Scientist: How can a small protein grip a site that mixes exposed aromatic rings, charged side chains and the backbone of a strand? The target is a SagB/ThcOx family dehydrogenase from Halobacteriaceae, and the design is an 86-residue minibinder.

Target: MELGDVSQLLWAAQGETDADGHRAAPSAGATYPLEVFCLVARDGVPELDAGIYRYRPASHSLVQVGSEPVQTELRAASYDQAWVEEAPVALLIAGVEERTAREYGARAGELYVPMEAGHVGENIHLQVESLGLATVSVGGFEDTAVADVMGFEDERPLAIYPIGQRAD

Starting binder: HGKDDEDEIFLDFDPIDDKSPGNEELFKLMEESTKRYLKMWKEDYEAAKENGYLDEKADKGLKSMIEAFKIIIENIRKLREAAAAQ

A model of the two together, with the target as the first chain:
Amino acid sequence: MELGDVSQLLWAAQGETDADGHRAAPSAGATYPLEVFCLVARDGVPELDAGIYRYRPASHSLVQVGSEPVQTELRAASYDQAWVEEAPVALLIAGVEERTAREYGARAGELYVPMEAGHVGENIHLQVESLGLATVSVGGFEDTAVADVMGFEDERPLAIYPIGQRAD
Amino acid sequence: HGKDDEDEIFLDFDPIDDKSPGNEELFKLMEESTKRYLKMWKEDYEAAKENGYLDEKADKGLKSMIEAFKIIIENIRKLREAAAAQ
Repeated sequence: MELGDVSQLLWAAQGETDADGHRAAPSAGATYPLEVFCLVARDGVPELDAGIYRYRPASHSLVQVGSEPVQTELRAASYDQAWVEEAPVALLIAGVEERTAREYGARAGELYVPMEAGHVGENIHLQVESLGLATVSVGGFEDTAVADVMGFEDERPLAIYPIGQRAD
Repeated sequence: HGKDDEDEIFLDFDPIDDKSPGNEELFKLMEESTKRYLKMWKEDYEAAKENGYLDEKADKGLKSMIEAFKIIIENIRKLREAAAAQ
């Protein structure tokens, strides 16, 4: 998968659309509780080492936060969903509910964060289709196992989007 | 794996400049999708309000979300117009 495809997918998920920093998907009060991680398999993207990357919307950049690819562990944590391991790239959407709950209360954090993640997932699907790629939405997984694999302290995994070429 | 590691990989591609594979059809679909999500949020807001589930903070959050939707729909419309001019 090419780096240009990764760049477009990340923009559709959380990229900035204006000089004021509004992103491609909305967030209540600009609290932006979501984090998007790019998981690169071995040889998945020629320009990137395998590992875990966090997307930074303001600079449209990736920061490597893990040097080991985690696709095998994520497949095990996602009830043996084969595409999670086989895809060259996966996008993982995580949420920090407290960012929204601090401003708008616990119920808002519990309700808005998953809904915002759903909108991000829709944008990912639209961009995947535009690029002639394929994805599936993986929402069934062991939350604690995924968090351990990702090294999450405050983040909760919400969805995984393995992305690759269509199997025609 | 260090927090605050400054080994950033800048993606040289500027997707907002609309010279990317993101084309007029993509922006049309994103605009339509965002409008559908706005409708869903408004319906959920009205249902929560009628059932007494909104405290003052939650009500403020939903209103801020509706405002955010309006801004993003306009931003996507501008991208769509720019793509169409090509």

Colleague: The binder meets that surface with an N-terminal loop and two helices. Every structure and binding effect we discuss is computed, not measured.

Scientist: The first trial is F10→L. In the binder's loop, F10 rests on target S59 and S61. Is that an upgrade?

Colleague: More of a predicted sidegrade, so the start remains the working design. Leucine only grazes target S59, H60 and S61, suggesting the ring adds little.

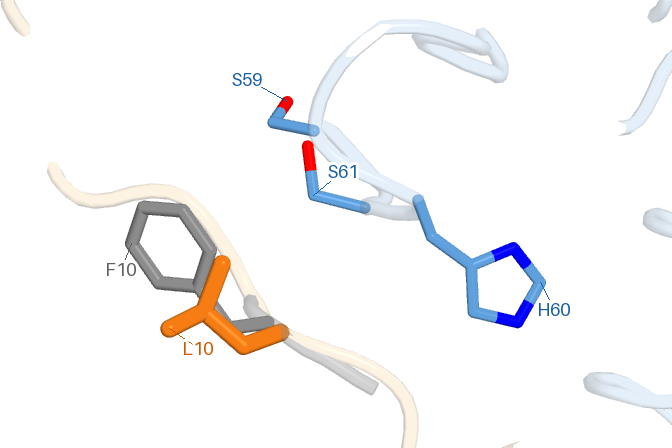
F10→L beside target S59, H60 and S61, with the old side chain gray, the new one orange and target residues blue. The close-ups each come from a single predicted structure, whose polar contacts are dashed; only those that persist from model to model count as bonds in the text.

Scientist: Loop residue D5 has no lasting target contact. Which way does D5→T shift affinity?

Colleague: Neither way, by prediction, so D5 stays. Threonine finds no steady partner either.

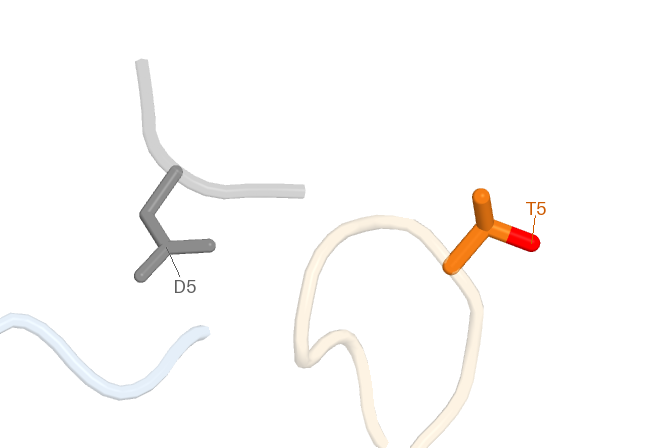
D5→T, with the old binder overlaid on the new pose and no target residue close enough to draw.

Scientist: S33 in helix 1 brushes target E122 and L126. Binder L62 in helix 2 packs against target Y112 and hydrogen-bonds to it through its backbone. Do S33→R and L62→F make the binder stick better?

Colleague: No, modelled binding stays roughly level, and neither is kept. Arginine makes a salt bridge with target E122 and a hydrogen bond to N123, but phenylalanine hardly reaches Y112. Gain and loss may cancel.

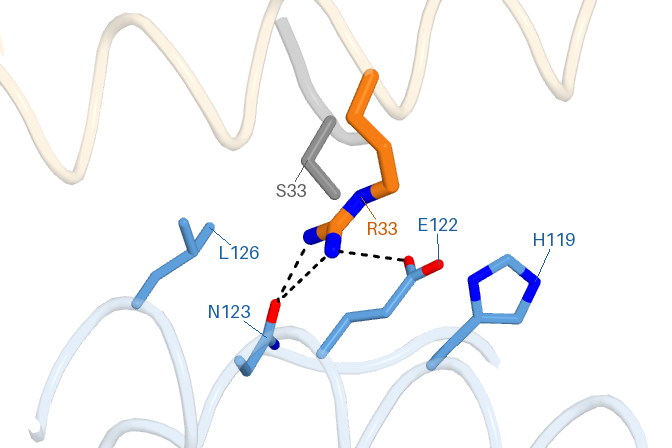
S33→R with target H119, E122, N123 and L126.

Scientist: Loop residue E8 salt-bridges target R56, hydrogen-bonds to S59 and S61, and touches V63. Should I prioritize E8→Q?

Colleague: No particular reason; predicted binding is about unchanged, so E8 stays. Glutamine keeps the serine hydrogen bonds without the salt bridge, so the charge seems dispensable.

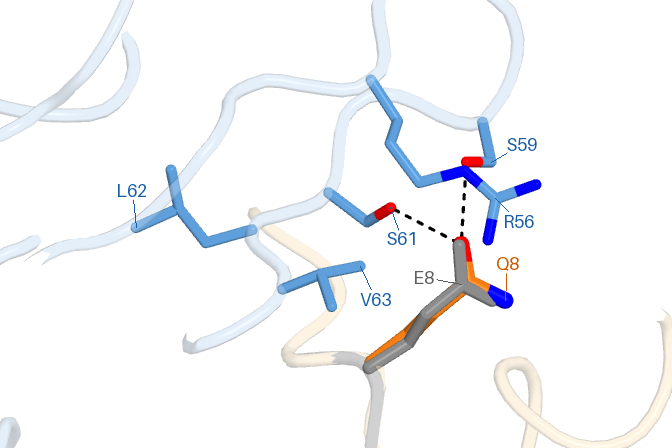
E8→Q with target R56, S59, S61, L62 and V63.

Scientist: Does E8→D improve binding when paired with F13→L? F13, also in the loop, lies against target Q8.

Colleague: No, the pair is computed to be roughly neutral and is set aside. Aspartate disengages and the loop slides along the target strand. Binder L11 takes over I9's backbone bond to target L62, while the new L13 bonds to target H60 and settles against L3 and S7. This alternative alignment apparently serves about as well.

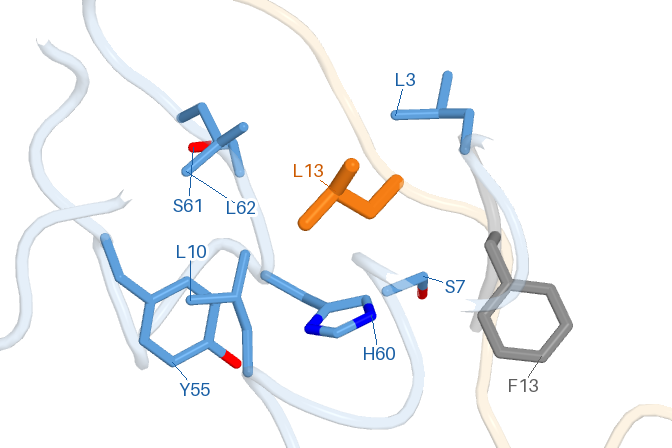
F13→L, with the old binder overlaid on the new pose, among target L3, S7, L10, Y55, H60, S61 and L62.

Scientist: M30 in helix 1 leans on target W11. Is M30→L an upgrade?

Colleague: Yes, a predicted upgrade, and it enters the working design. Leucine still meets target W11 and also reaches N123 and L126. Its branched, less flexible side chain probably fits this largely nonpolar patch more snugly.

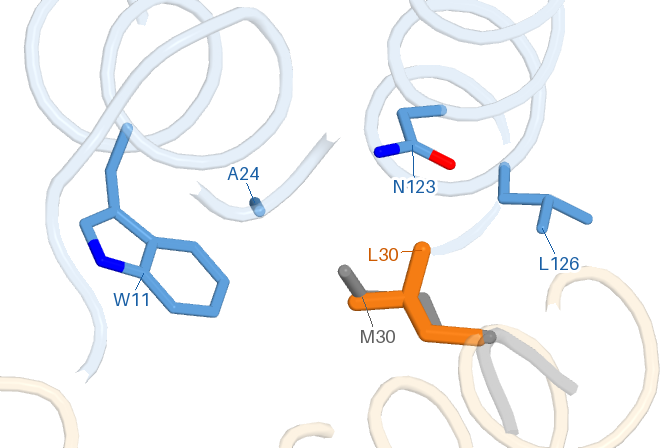
M30→L with target W11, A24, N123 and L126.

Scientist: Now take F13→Q, L29→I, K57→L and L79→A together. F13 touches target Q8 and W11, and L29 in helix 1 touches target L126. In helix 2, K57 meets target Y104 and L79 meets target W11. Which way does affinity move?

Colleague: Sharply downward in the prediction, so none is kept. I29 and L57 retain their partners, but Q13 only skims target H60 and A79 loses contact. Taking two large nonpolar groups off target W11 is a plausible cause, although binder D14 and I16 move in on it. The trial cannot single out one change.

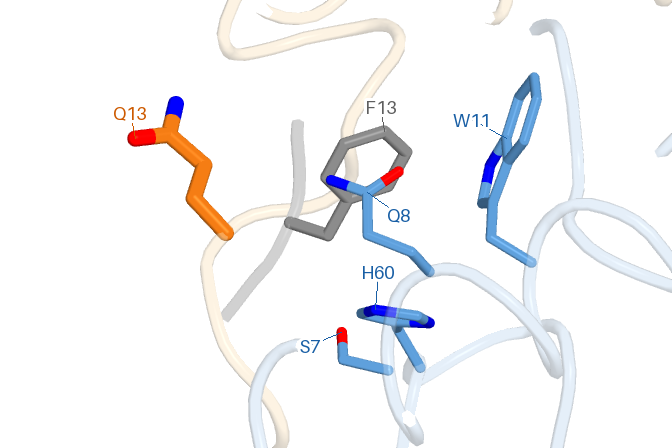
F13→Q with target S7, Q8, W11 and H60.

Scientist: Binder E8 contacts target S59, S61 and V63. Binder L11 nestles among target L3, S7, H60, S61 and L62, pairing backbones with H60. Do E8→Y and L11→Q make it stick better?

Colleague: No, predicted binding worsens, and both are dropped. Glutamine has no steady contact, and the loop shifts so that tyrosine meets target L3 and L48 and pairs backbones with target L62. A polar amide probably suits leucine's greasy niche poorly, though tyrosine may share the blame.

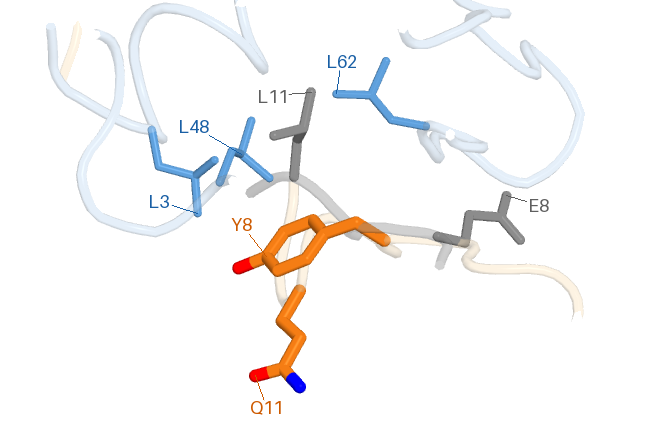
E8→Y and L11→Q, with the old binder overlaid on the new pose, near target L3, L48 and L62.

Scientist: T34 in helix 1 sits against target H119, and K60 in helix 2 against target Y104. Should I prioritize T34→K with K60→R?

Colleague: Yes, binding is expected to rise, and both join the working design. Lysine hydrogen-bonds to target N123, while arginine stays on Y104. Nearby, binder L26 gains contact with target W11 as binder L30 loses it. Lysine's reach to a polar partner may help, but neither change is tested alone.

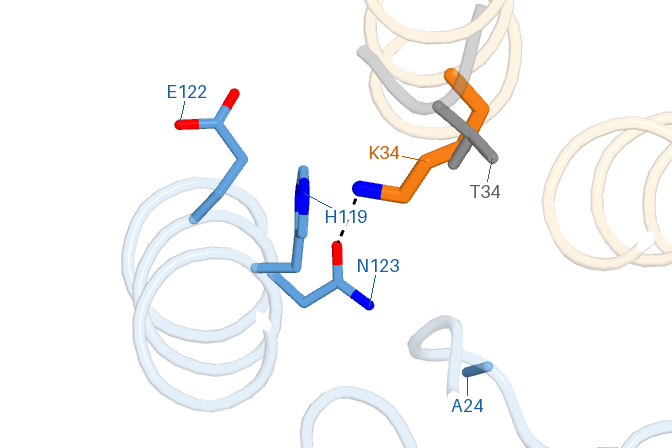
T34→K with target A24, H119, E122 and N123.

Scientist: E43 in helix 1 has no stable target partner. Does E43→A improve binding?

Colleague: No, it is predicted to be roughly neutral and is not kept. Alanine likewise stays out of the interface.

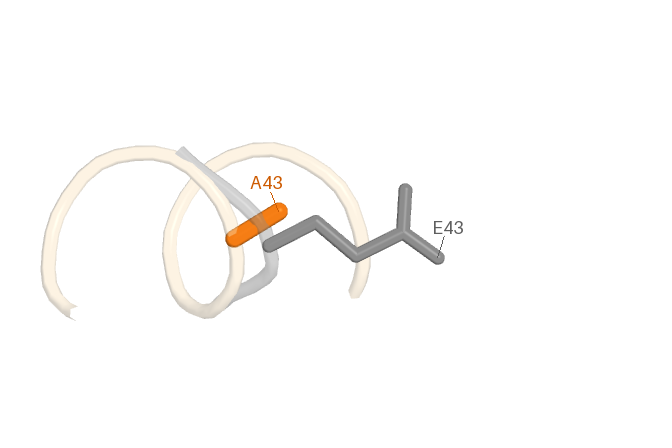
E43→A, with no target residue near enough to show.

Scientist: Binder F13 now lies against target Q8, W11 and H60. Is F13→W an upgrade?

Colleague: A computed sidegrade, so F13 stays. Tryptophan holds target Q8 and W11 but gives up H60, while binder R60 gains a salt bridge to target E103. The smaller ring seems sufficient.

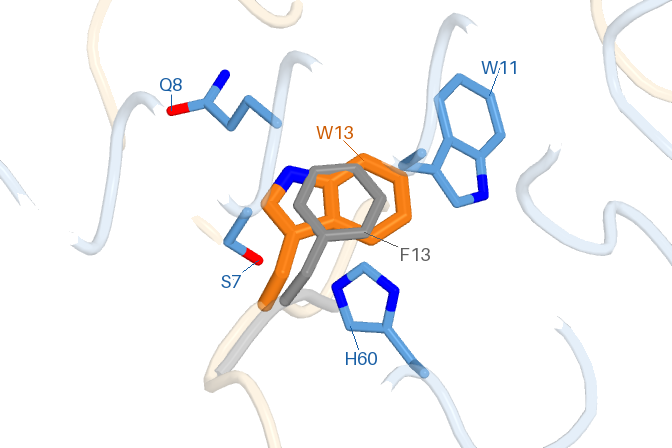
F13→W with target S7, Q8, W11 and H60.

Scientist: Loop residue D12 hydrogen-bonds through its backbone to target S7. Where does D12→N send affinity?

Colleague: Predicted affinity stays about where it is, and D12 remains. Asparagine makes the same bond, presumably because it needs no side-chain charge.

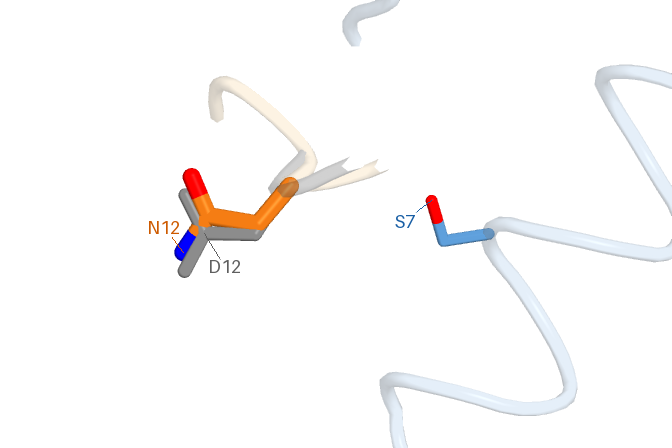
D12→N beside target S7.

Scientist: Consider Y37→R, A58→L, I72→V and I76→F. In helix 1, Y37 lies on target H119 and E122. In helix 2, A58 grazes target Y112, I72 covers target A24, A25 and P26, and I76 just reaches target W11. Does the binder stick better?

Colleague: Yes, modelled binding improves, and all four are carried forward. R37 keeps tyrosine's partners and adds a salt bridge to target E122, which binder K34 now bridges too. L58 packs against target Y112 and makes a backbone hydrogen bond to it. V72 touches only target P26, while F76 spreads over target W11 and A24.

Positive charge suits that glutamate, and the smaller valine may leave room for the phenyl ring. The credit, though, belongs to the set.

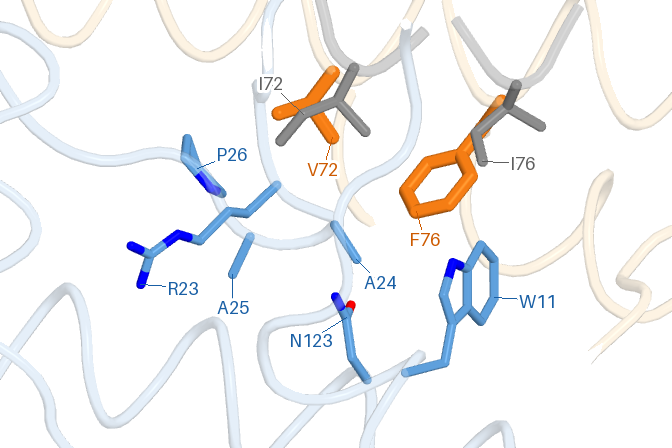
I72→V and I76→F with target W11, R23, A24, A25, P26 and N123.

Scientist: Should I prioritize H1→L with D12→G? H1, at the binder's tip, has no steady contact, and D12 has its backbone bond to target S7.

Colleague: No particular reason; expected binding is similar, so neither is adopted. Neither new residue holds on to the target, which suggests that bond is expendable.

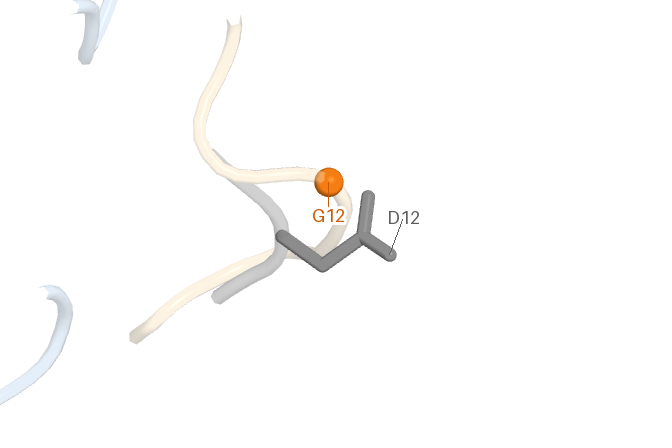
D12→G, with no target residue close enough to draw.

Scientist: Does E8→D with L11→V improve binding? E8 currently bridges to target R56 and touches S61 and V63, while L11 occupies its niche by target L3, S7 and H60.

Colleague: No, the prediction is roughly neutral, and the working design stands. Aspartate touches only target V63. The loop slides again: V11 meets target L48 and pairs backbones with target L62, while binder I9 pairs with target Q64. Unlike glutamine earlier, valine finds another nonpolar seat, which may explain the tolerance.

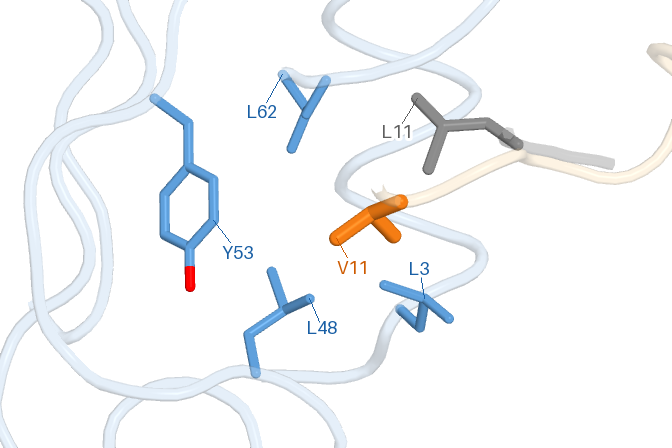
L11→V, with the old binder overlaid on the new pose, near target L3, L48, Y53 and L62.

Scientist: Binder Y53, in the loop between the helices, lightly brushes target R107. Is Y53→M an upgrade?

Colleague: No, a predicted sidegrade, and it is left out. Methionine's contact with target R107 is just as faint.

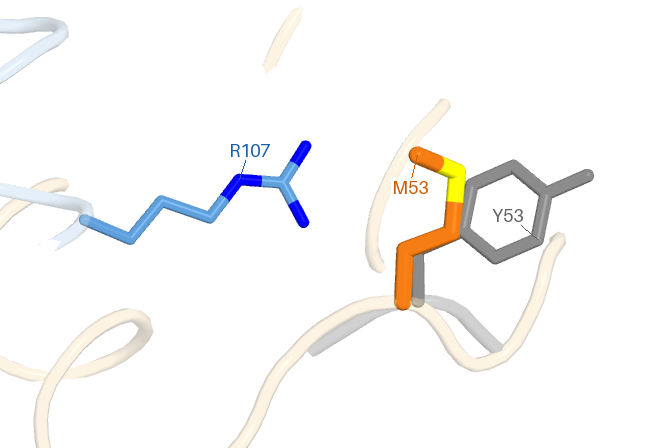
Y53→M beside target R107.

Scientist: Which design comes out best?

Colleague: The one carrying M30→L, T34→K, Y37→R, A58→L, K60→R, I72→V and I76→F. It is predicted to bind far better than the start, with a confidently modelled interface.

Its sequence: HGKDDEDEIFLDFDPIDDKSPGNEELFKLLEESKKRRLKMWKEDYEAAKENGYLDEKLDRGLKSMIEAFKIVIENFRKLREAAAAQ

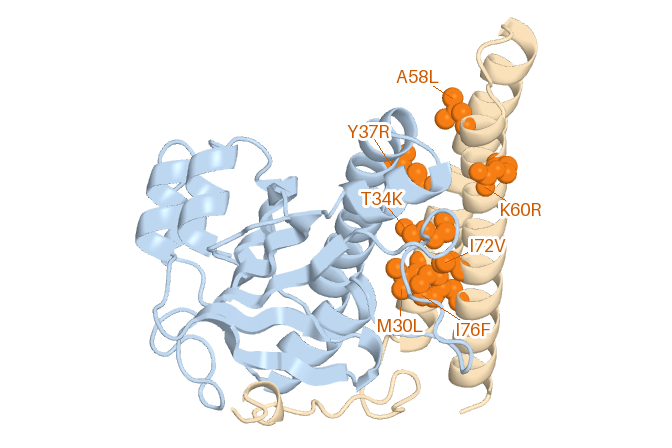
The whole final complex, with the target pale blue, the binder pale orange and side chains that differ from the start as orange spheres.

Scientist: So what does this target want from a binder?

Colleague: The predictions favor large nonpolar groups around target W11, supplied by binder F13, F27, F76 and L79. They favor leucine at binder position 30, by target N123 and L126, the only gain traced to a single change. Long, positive side chains at binder 34 and 37 appear to suit target E122. Binder W41, L58 and L62 cover target Y112, while binder M65, F69 and V72 surround target P26.

In the loop, the predictions favor backbone pairing with the target strand and a nonpolar residue at binder position 11, though the alignment can slide. They argue against stripping nonpolar cover from target W11 or making binder position 11 polar, both lessons drawn from combined changes. They offer little reward for changing residues that scarcely reach the target.